Lab notes: single mutations in an antibody Fv against Ata19

The most distinctive feature of this site is a lysine on a target helix, a positive charge at the edge of a greasy patch, which an antibody can answer with a negative charge of its own. The target was Ata19 protein from Actinomycetes, possibly one domain of it, and the binder was an antibody Fv with a heavy chain (HC) and a light chain (LC). Every structure and every binding outcome in these notes was computed; none was measured.

Target sequence: MTATDDTRRDHVIELVKKALADRPHIADPDSLTADTPLGAAGVDSLDLIVIFSYFEKHWAIPFDDDVLDPGLFDTFGSLAATLLAQADAHGRELV
Starting design: VH: EVQLQQSGPELEKPGASVKISCMASGYTFTNHPMNWVKQSNGKSLEWIGNIHTYYVAGRYNQKFKDKATLTVDKSSSTAYMQLKSLTSEDSAVYYCARIDVDDNGEFAMDYWGQGTSVTVSS VL: DIVMTQSPATLSVTPGDRVSLSCRASQSVVNFVHWYQQKSHESPRLLIKYTKNSGIPSRFSGSGSGSDFTLSINSVEPEDVGVYYCQNDLKVPETFGSGTKLEIK

In silico complex, binder last:
């Protein structure tokens, strides 16, 4: 049985937190939830490059520059859902 | 205790192919992707690509996409790089290097093989 | 591709000197820069991840962010002779500087 969408999304959110671990201007990771807006947490466009770089490496996915439009996600939850869709499209496990 | 043992030197003619092996020991092979790096003239370093040892998925520098093919054999903990259609510009030392994947998302090359010299006669 | 520019190309020093090796990225790499040391007839070895120490002697330290990075050696030892490379790890393709050769006068 596959994990529920909420469980899989929450796992991806934890990976996003790992990708941002060394970014000093990001709000305390323990305070971030799926509903937290990216901008409210201090995530900027350079941070998004860091996040996508992490997942390209972690999942071995070739993200093209035009795959993700920042206007399509505005919270950690919607970002995680976008990333999860990419993992599913490439057959990646969420471990 | 982590070791990457590469195959020995290669002397080849133009147009030939070569397959370099990199046998890993001292760690769980599938937990760490493998980078491949070219060193020309004992100085210039170029990233060729990496292979995710769990998913068996390669990512390549566009410059090397038509030159190099990365594979793994999980059962022997060995990564391979095949170089095809060799020219004198392929003469270099080639390294495998393990990617250090830590909880902070840092992906440095923490252990390197001893290098494999490839010489392509003109 | 992100170009990593190292300076100086060669640095001749006396043991005990404090030295700094410069690495500049052509665009911001945040803090995704690593430093490697390559001694004669050896493979490179990891020295610094970002600015973090990787279990090497405490005389080595890394600093910088954005596009300007420095490897510092606060008291050079004879065994530090070699070539030092910086590497961008933010974007594909990963790229290396041309290296700084450290030698003893």
């Amino acid at each position: 049985m596959t994990a529920t969408d909420d469980t899989r999304r929450d796992h991806v959110i934890e990976l996003v937190k790992k990708a941002l671990a060394d970014r000093p201007h990001i709000a305390d990771p323990d305070s971030l939830t799926a509903d937290t807006p990216l901008g409210a947490a201090g995530v900027d466009s350079l941070d998004l490059i860091v996040i996508f770089s992490y997942f390209e490496k972690h999942w071995a996915i070739p993200f093209d520059d035009d795959v993700l439009d920042p206007g399509l996600f505005d919270t950690f939850g919607s970002l995680a859902a976008t990333l999860l869709a990419q993992a599913d499209a490439h057959g990646r496990e969420l471990v | 205790e982590v070791q990457l043992q590469q195959s020995g030197p290669e002397l080849e003619k133009p147009g030939a192919s070569v397959k370099i092996s990199c046998m890993a020991s001292g760690y769980t092979f599938t937990n760490h992707p493998m980078n491949w790096v070219k060193q020309s003239n004992g100085k210039s370093l170029e990233w060729i690509g990496n292979i995710h040892t769990y998913y068996v998925a390669g990512r390549y520098n566009q410059k090397f996409k038509d030159k190099a093919t990365l594979t793994v054999d999980k059962s022997s903990s060995t990564a391979y790089m095949q170089l095809k259609s060799l020219t004198s510009e392929d003469s270099a030392v080639y390294y495998c290097a393990r990617i250090d994947v830590d909880d902070n998302g840092e992906f440095a090359m923490d252990y390197w093989g001893q290098g494999t010299s490839v010489t392509v006669s003109s | 591709d992100i170009v990593m520019t190292q300076s100086p190309a060669t640095l001749s020093v006396t043991p005990g000197d404090r030295v700094s090796l410069s690495c500049r990225a052509s665009q911001s790499v945040v803090n995704f820069v690593h430093w490697y040391q390559q001694k004669s007839h050896e493979s490179p070895r990891l020295l610094i991840k970002y600015t973090k120490n990787s279990g090497i002697p405490s005389r080595f330290s890394g600093s910088g962010s954005g596009s300007d990075f420095t490897l510092s050696i606060n008291s050079v030892e004879p065994e530090d002779v070699g070539v030092y490379y910086c590497q961008n790890d933010l974007k594909v393709p990963e790229t290396f500087g041309s290296g700084t050769k450290l030698e003893i006068k």

Residues were numbered straight along each chain as shown, not by an antibody scheme. The lysine is target K57. In the starting model, LC D89 formed a salt bridge with it, while LC V30, F32 and L90 covered the nearby target residues L46, I49 and V50. On the heavy chain, Y54, Y55 and R59 reached toward target E93, R92 and E56. Each variant below carried one mutation and was compared with the best design so far.

1. LC D89->E, in CDR-L3, was much less likely to bind, by the model, and was not kept. D89 had paired with target K57 through a salt bridge and a backbone hydrogen bond. E89 kept the negative charge on a longer side chain, but the variant could not be placed with confidence. The extra length probably did not suit this spot.

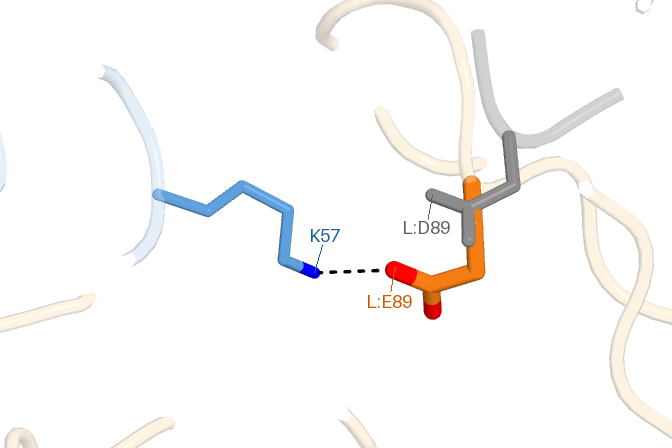
LC D89->E beside target K57, with the old side chain in gray, the new one in orange and the target's residues in blue. Dashes in these pictures mark polar contacts in a single prediction; a bond that most other predictions lack is treated as absent in the text.

2. HC Y55->M, in CDR-H2, was predicted to diminish binding strongly, so Y55 stayed. The tyrosine had lain against target R92 and its side chain had hydrogen-bonded to the backbone of target E93. No reliable placement came back for M55. Methionine has neither the ring nor the hydroxyl, which may be why the change was costly.

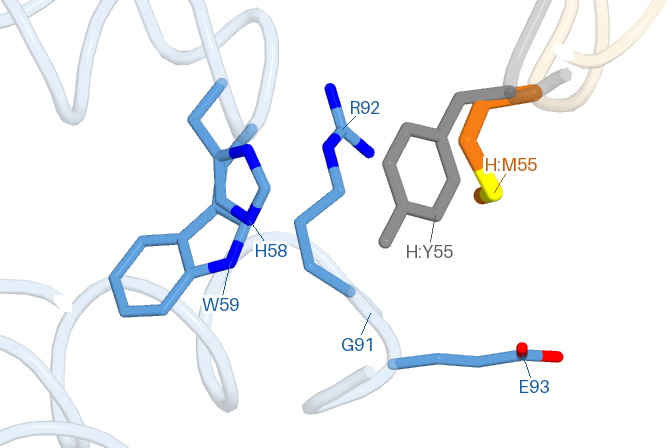
HC Y55->M laid onto the earlier design's pose, near target H58, W59, G91, R92 and E93.

3. LC L90->F, in CDR-L3, was a far poorer predicted binder and was dropped. L90 had nestled against target I49 and V50, and its backbone had hydrogen-bonded to target S53. With F90 the model lost its confidence in the complex. Both side chains are greasy, so the larger size of phenylalanine is the likelier problem.

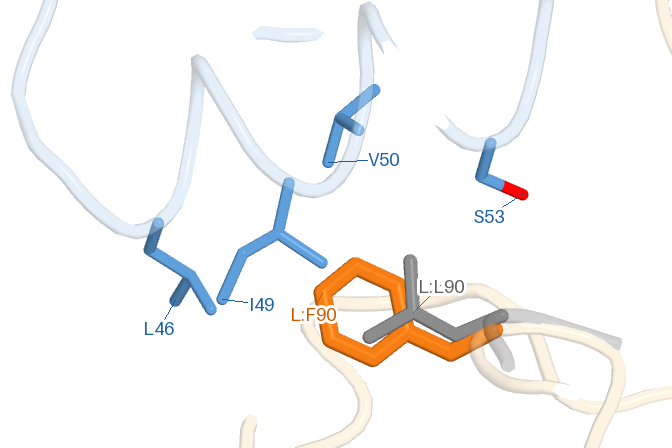
LC L90->F laid onto the earlier design's pose, near target L46, I49, V50 and S53.

4. HC R59->G, in CDR-H2, lowered predicted affinity plainly, though less drastically than the mutations above, and was not carried forward. R59 had touched target E56 and A60 and formed a salt bridge with E56. Glycine has no side chain to do either job, a plausible reason for the loss, and the variant's placement was uncertain.

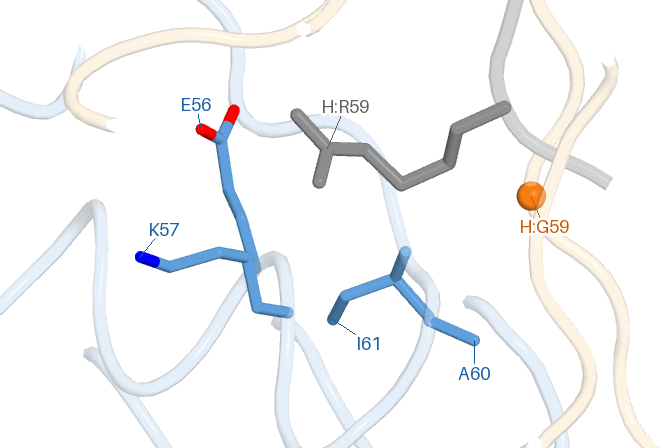
HC R59->G near target E56, K57, A60 and I61.

5. LC D89->N, again at the partner of target K57, was much less likely to bind, by the model; D89 was retained. Asparagine is close to aspartate in size but carries no charge, so it could not replace the salt bridge. That fits the sharp predicted drop, although the variant gave no trustworthy interface to inspect.

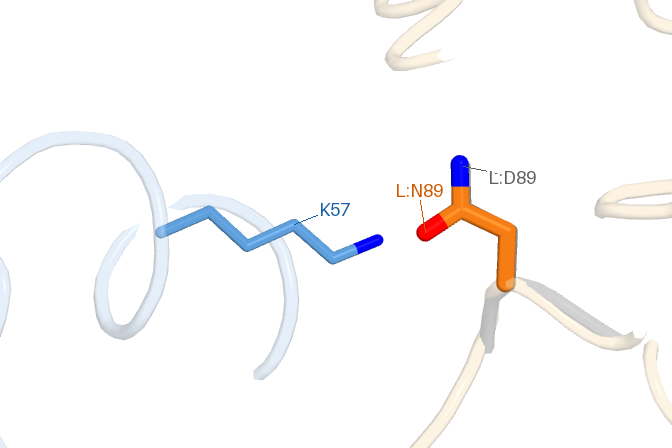
LC D89->N laid onto the earlier design's pose, near target K57.

6. LC F32->R, in CDR-L1, was predicted to diminish binding severely and was set aside. F32 had rested on target V50. Arginine would bring a positive charge to a greasy contact, with target K57 also in the neighborhood, and this is probably why it was unwelcome. The model did not settle on a placement for R32.

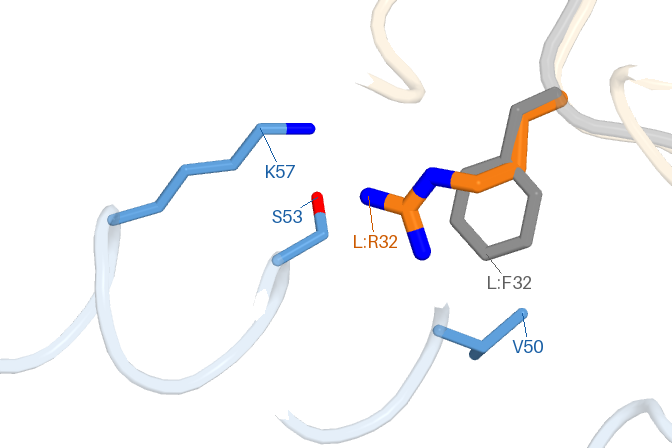
LC F32->R laid onto the earlier design's pose, near target V50, S53 and K57.

7. HC I99->T, in CDR-H3, was a better predicted binder and became the best design so far. Neither I99 nor T99 made a steady contact with the target. Elsewhere, HC Y54 gained a contact with target V95 and LC K91 lost one with target I49. These small shifts do not explain the gain.

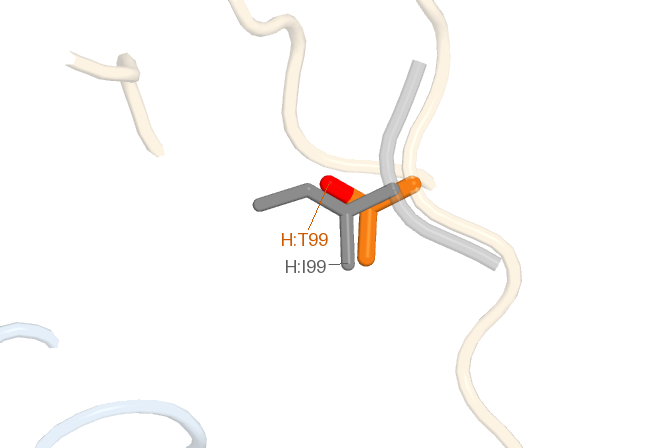
HC I99->T, with no target residue close enough to be drawn.

8. LC V30->I, in CDR-L1, was more likely to bind, by the model, and was kept alongside HC T99. V30 had touched target V50; I30 reached both I49 and V50. HC F107 also gained target H58, while LC L90 lost I49. Isoleucine's slightly larger greasy side chain probably covered this greasy patch better.

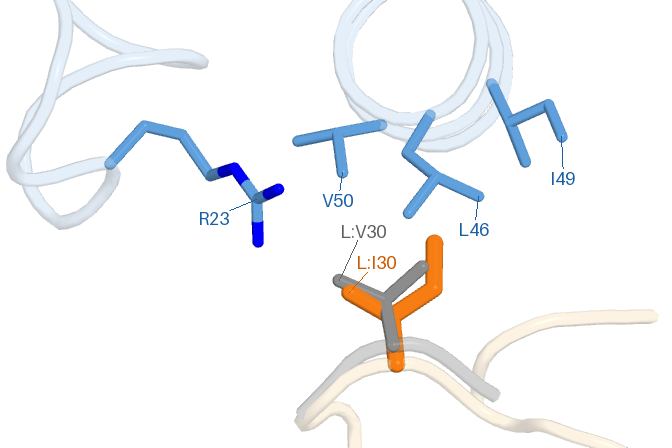
LC V30->I near target R23, L46, I49 and V50.

9. LC K52->R, in CDR-L2, made predicted affinity fall steeply, and K52 was kept. The lysine had only a light contact with target D22. Arginine has the same positive charge, so charge alone cannot account for the result. With no confident model of the variant, the contacts leave the drop unexplained.

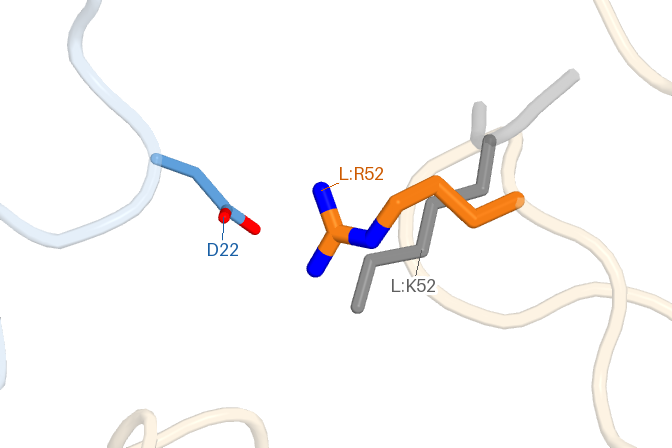
LC K52->R laid onto the earlier design's pose, near target D22.

10. HC Y55->M was tried again, now with HC T99 and LC I30 present, and was once more a far poorer predicted binder; it was rejected. In this background Y55 touched target W59 as well as R92, and still hydrogen-bonded to the backbone of E93. Methionine again offered no ring or hydroxyl to replace those contacts, and its placement was again unreliable.

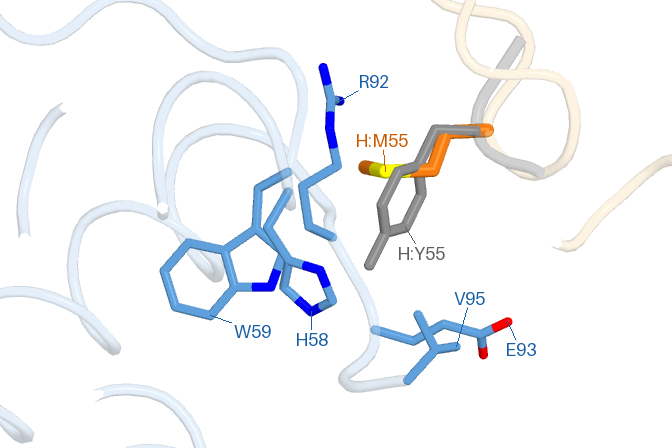
HC Y55->M laid onto the earlier design's pose, near target H58, W59, R92, E93 and V95.

11. HC H52->N, in CDR-H2, was predicted to diminish binding greatly, and H52 remained. The histidine side chain had hydrogen-bonded to the backbone of target H58 and rested on A60. Asparagine is polar too, but smaller and without a ring, so it may have filled the space less well. The variant had no dependable pose to test that idea.

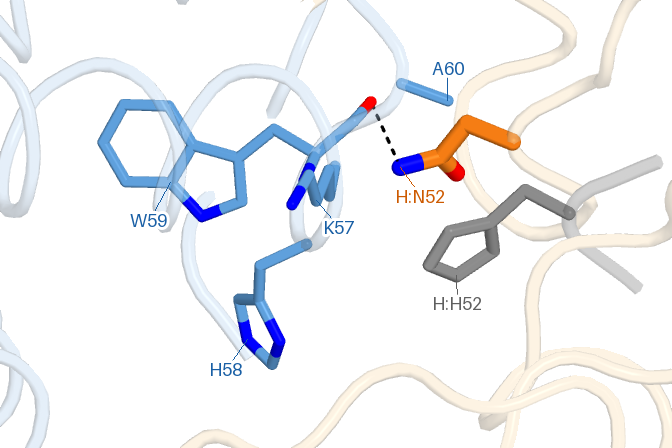
HC H52->N near target K57, H58, W59 and A60.

12. HC R59->D was a poorer predicted binder by a plain margin and was not kept. R59 now lay against target K57 and A60, without the salt bridge to E56 seen at the start. D59 made no steady contact, though LC K52 gained one with target D22. As with glycine at this position, the loss of arginine's long side chain is a reasonable explanation.

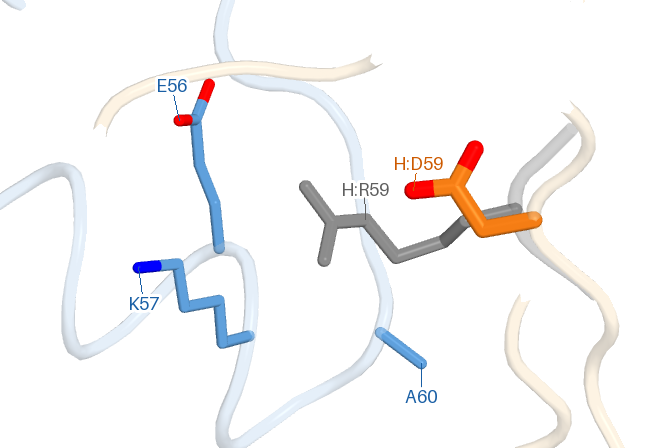
HC R59->D near target E56, K57 and A60.

13. HC F107->L, in CDR-H3, was less likely to bind, by the model, and F107 was retained. Both side chains touched target Y54, K57 and H58, so the list of direct contacts did not separate them. The loss of the aromatic ring may have mattered. The surroundings also shifted: HC Y54 lost its hydrogen bond to target E93, while the backbone of HC V101 gained one to target K18.

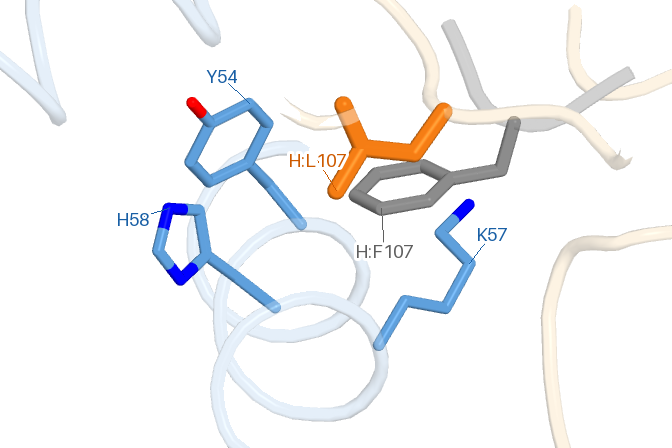
HC F107->L near target Y54, K57 and H58.

14. HC V101->F, in CDR-H3, brought a large fall in predicted affinity and was discarded. V101 had made no steady contact with the target, so no obvious interaction was lost. F101 is much bulkier, but with no confident placement the contacts could not show whether size was the cause.

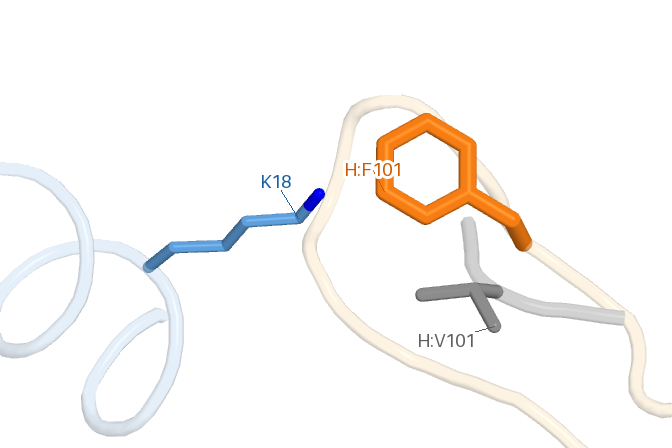
HC V101->F laid onto the earlier design's pose, near target K18.

15. HC E106->R, in CDR-H3, left predicted affinity about the same, so E106 stayed. The glutamate had sat near target D22, negative beside negative. R106 turned that into a salt bridge. The better charge match brought no predicted benefit, and the contacts do not say what offset it.

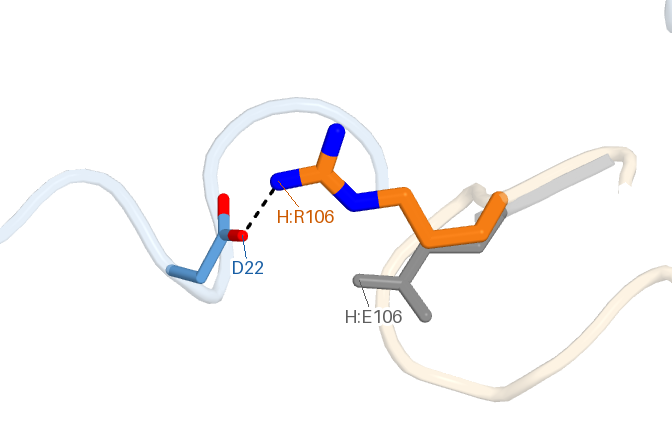
HC E106->R near target D22.

16. LC D89->V was much less likely to bind, by the model, and was not adopted. D89 still held target K57 with its salt bridge and backbone hydrogen bond. Valine is uncharged and greasy, so it could not pair with the lysine, which probably contributed to the drop. The model offered no firm placement for V89.

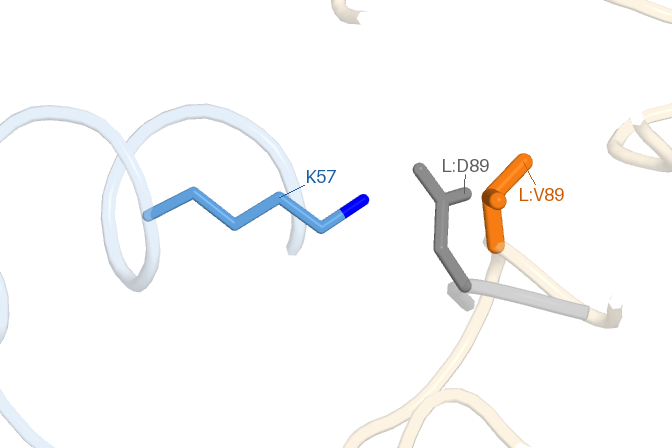
LC D89->V laid onto the earlier design's pose, near target K57.

17. HC V101->E was predicted to boost binding by a large margin and became the best design so far. V101 had made no steady contact. E101 formed a salt bridge with target K18, hydrogen-bonded to target Y54 and H58, and lay against K18 and Y54. A negative, polar side chain likely suited this positive and polar corner.

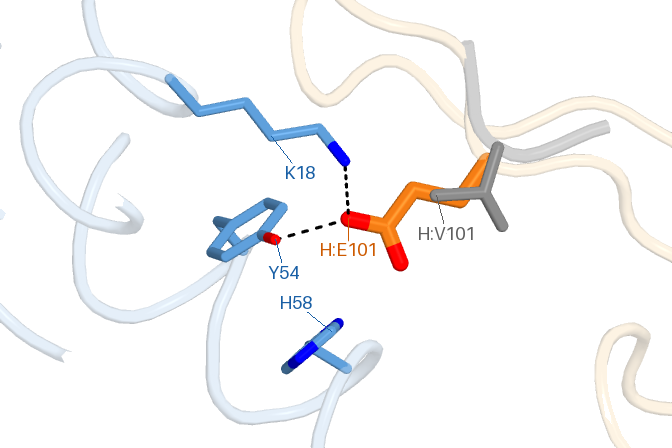
HC V101->E near target K18, Y54 and H58.

The overall best was therefore the variant carrying HC T99, HC E101 and LC I30, predicted to bind far better than the starting design.

Final design: VH: EVQLQQSGPELEKPGASVKISCMASGYTFTNHPMNWVKQSNGKSLEWIGNIHTYYVAGRYNQKFKDKATLTVDKSSSTAYMQLKSLTSEDSAVYYCARTDEDDNGEFAMDYWGQGTSVTVSS VL: DIVMTQSPATLSVTPGDRVSLSCRASQSVINFVHWYQQKSHESPRLLIKYTKNSGIPSRFSGSGSGSDFTLSINSVEPEDVGVYYCQNDLKVPETFGSGTKLEIK

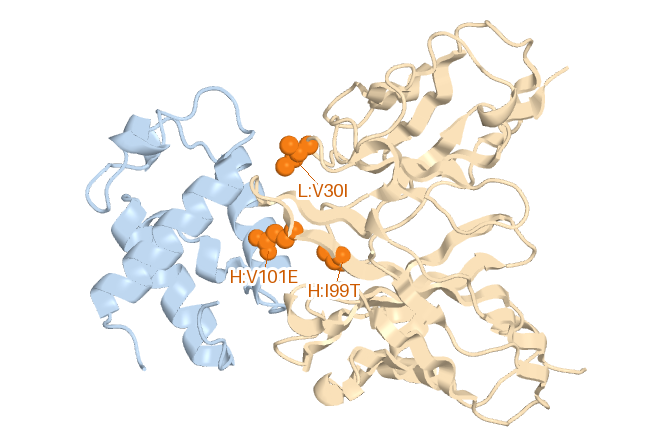
The whole final complex, with the target in pale blue, the binder in pale orange and the side chains that differ from the start as orange spheres.

What this target wants from a binder, as far as the predictions go, is matched charge around a greasy center. At target K57 they favored aspartate at LC 89: a longer acid, a neutral amide and a greasy valine were all predicted to be much poorer. Near target K18, Y54 and H58 they favored glutamate at HC 101, and phenylalanine there was best avoided.

Over target L46, I49 and V50, the predictions favored greasy side chains of the right size: isoleucine over valine at LC 30, leucine over phenylalanine at LC 90, and phenylalanine over arginine at LC 32. On the heavy chain they favored Y55 by target W59, R92 and E93, H52 by H58 and A60, F107 by Y54, K57 and H58, and a long arginine at position 59 rather than glycine or aspartate.

Some preferences remain unexplained. Threonine was favored at HC 99 without touching the target, and lysine over arginine at LC 52 despite their equal charge. At HC 106, fixing a charge clash with target D22 changed little, a reminder that one more salt bridge does not guarantee stronger predicted binding.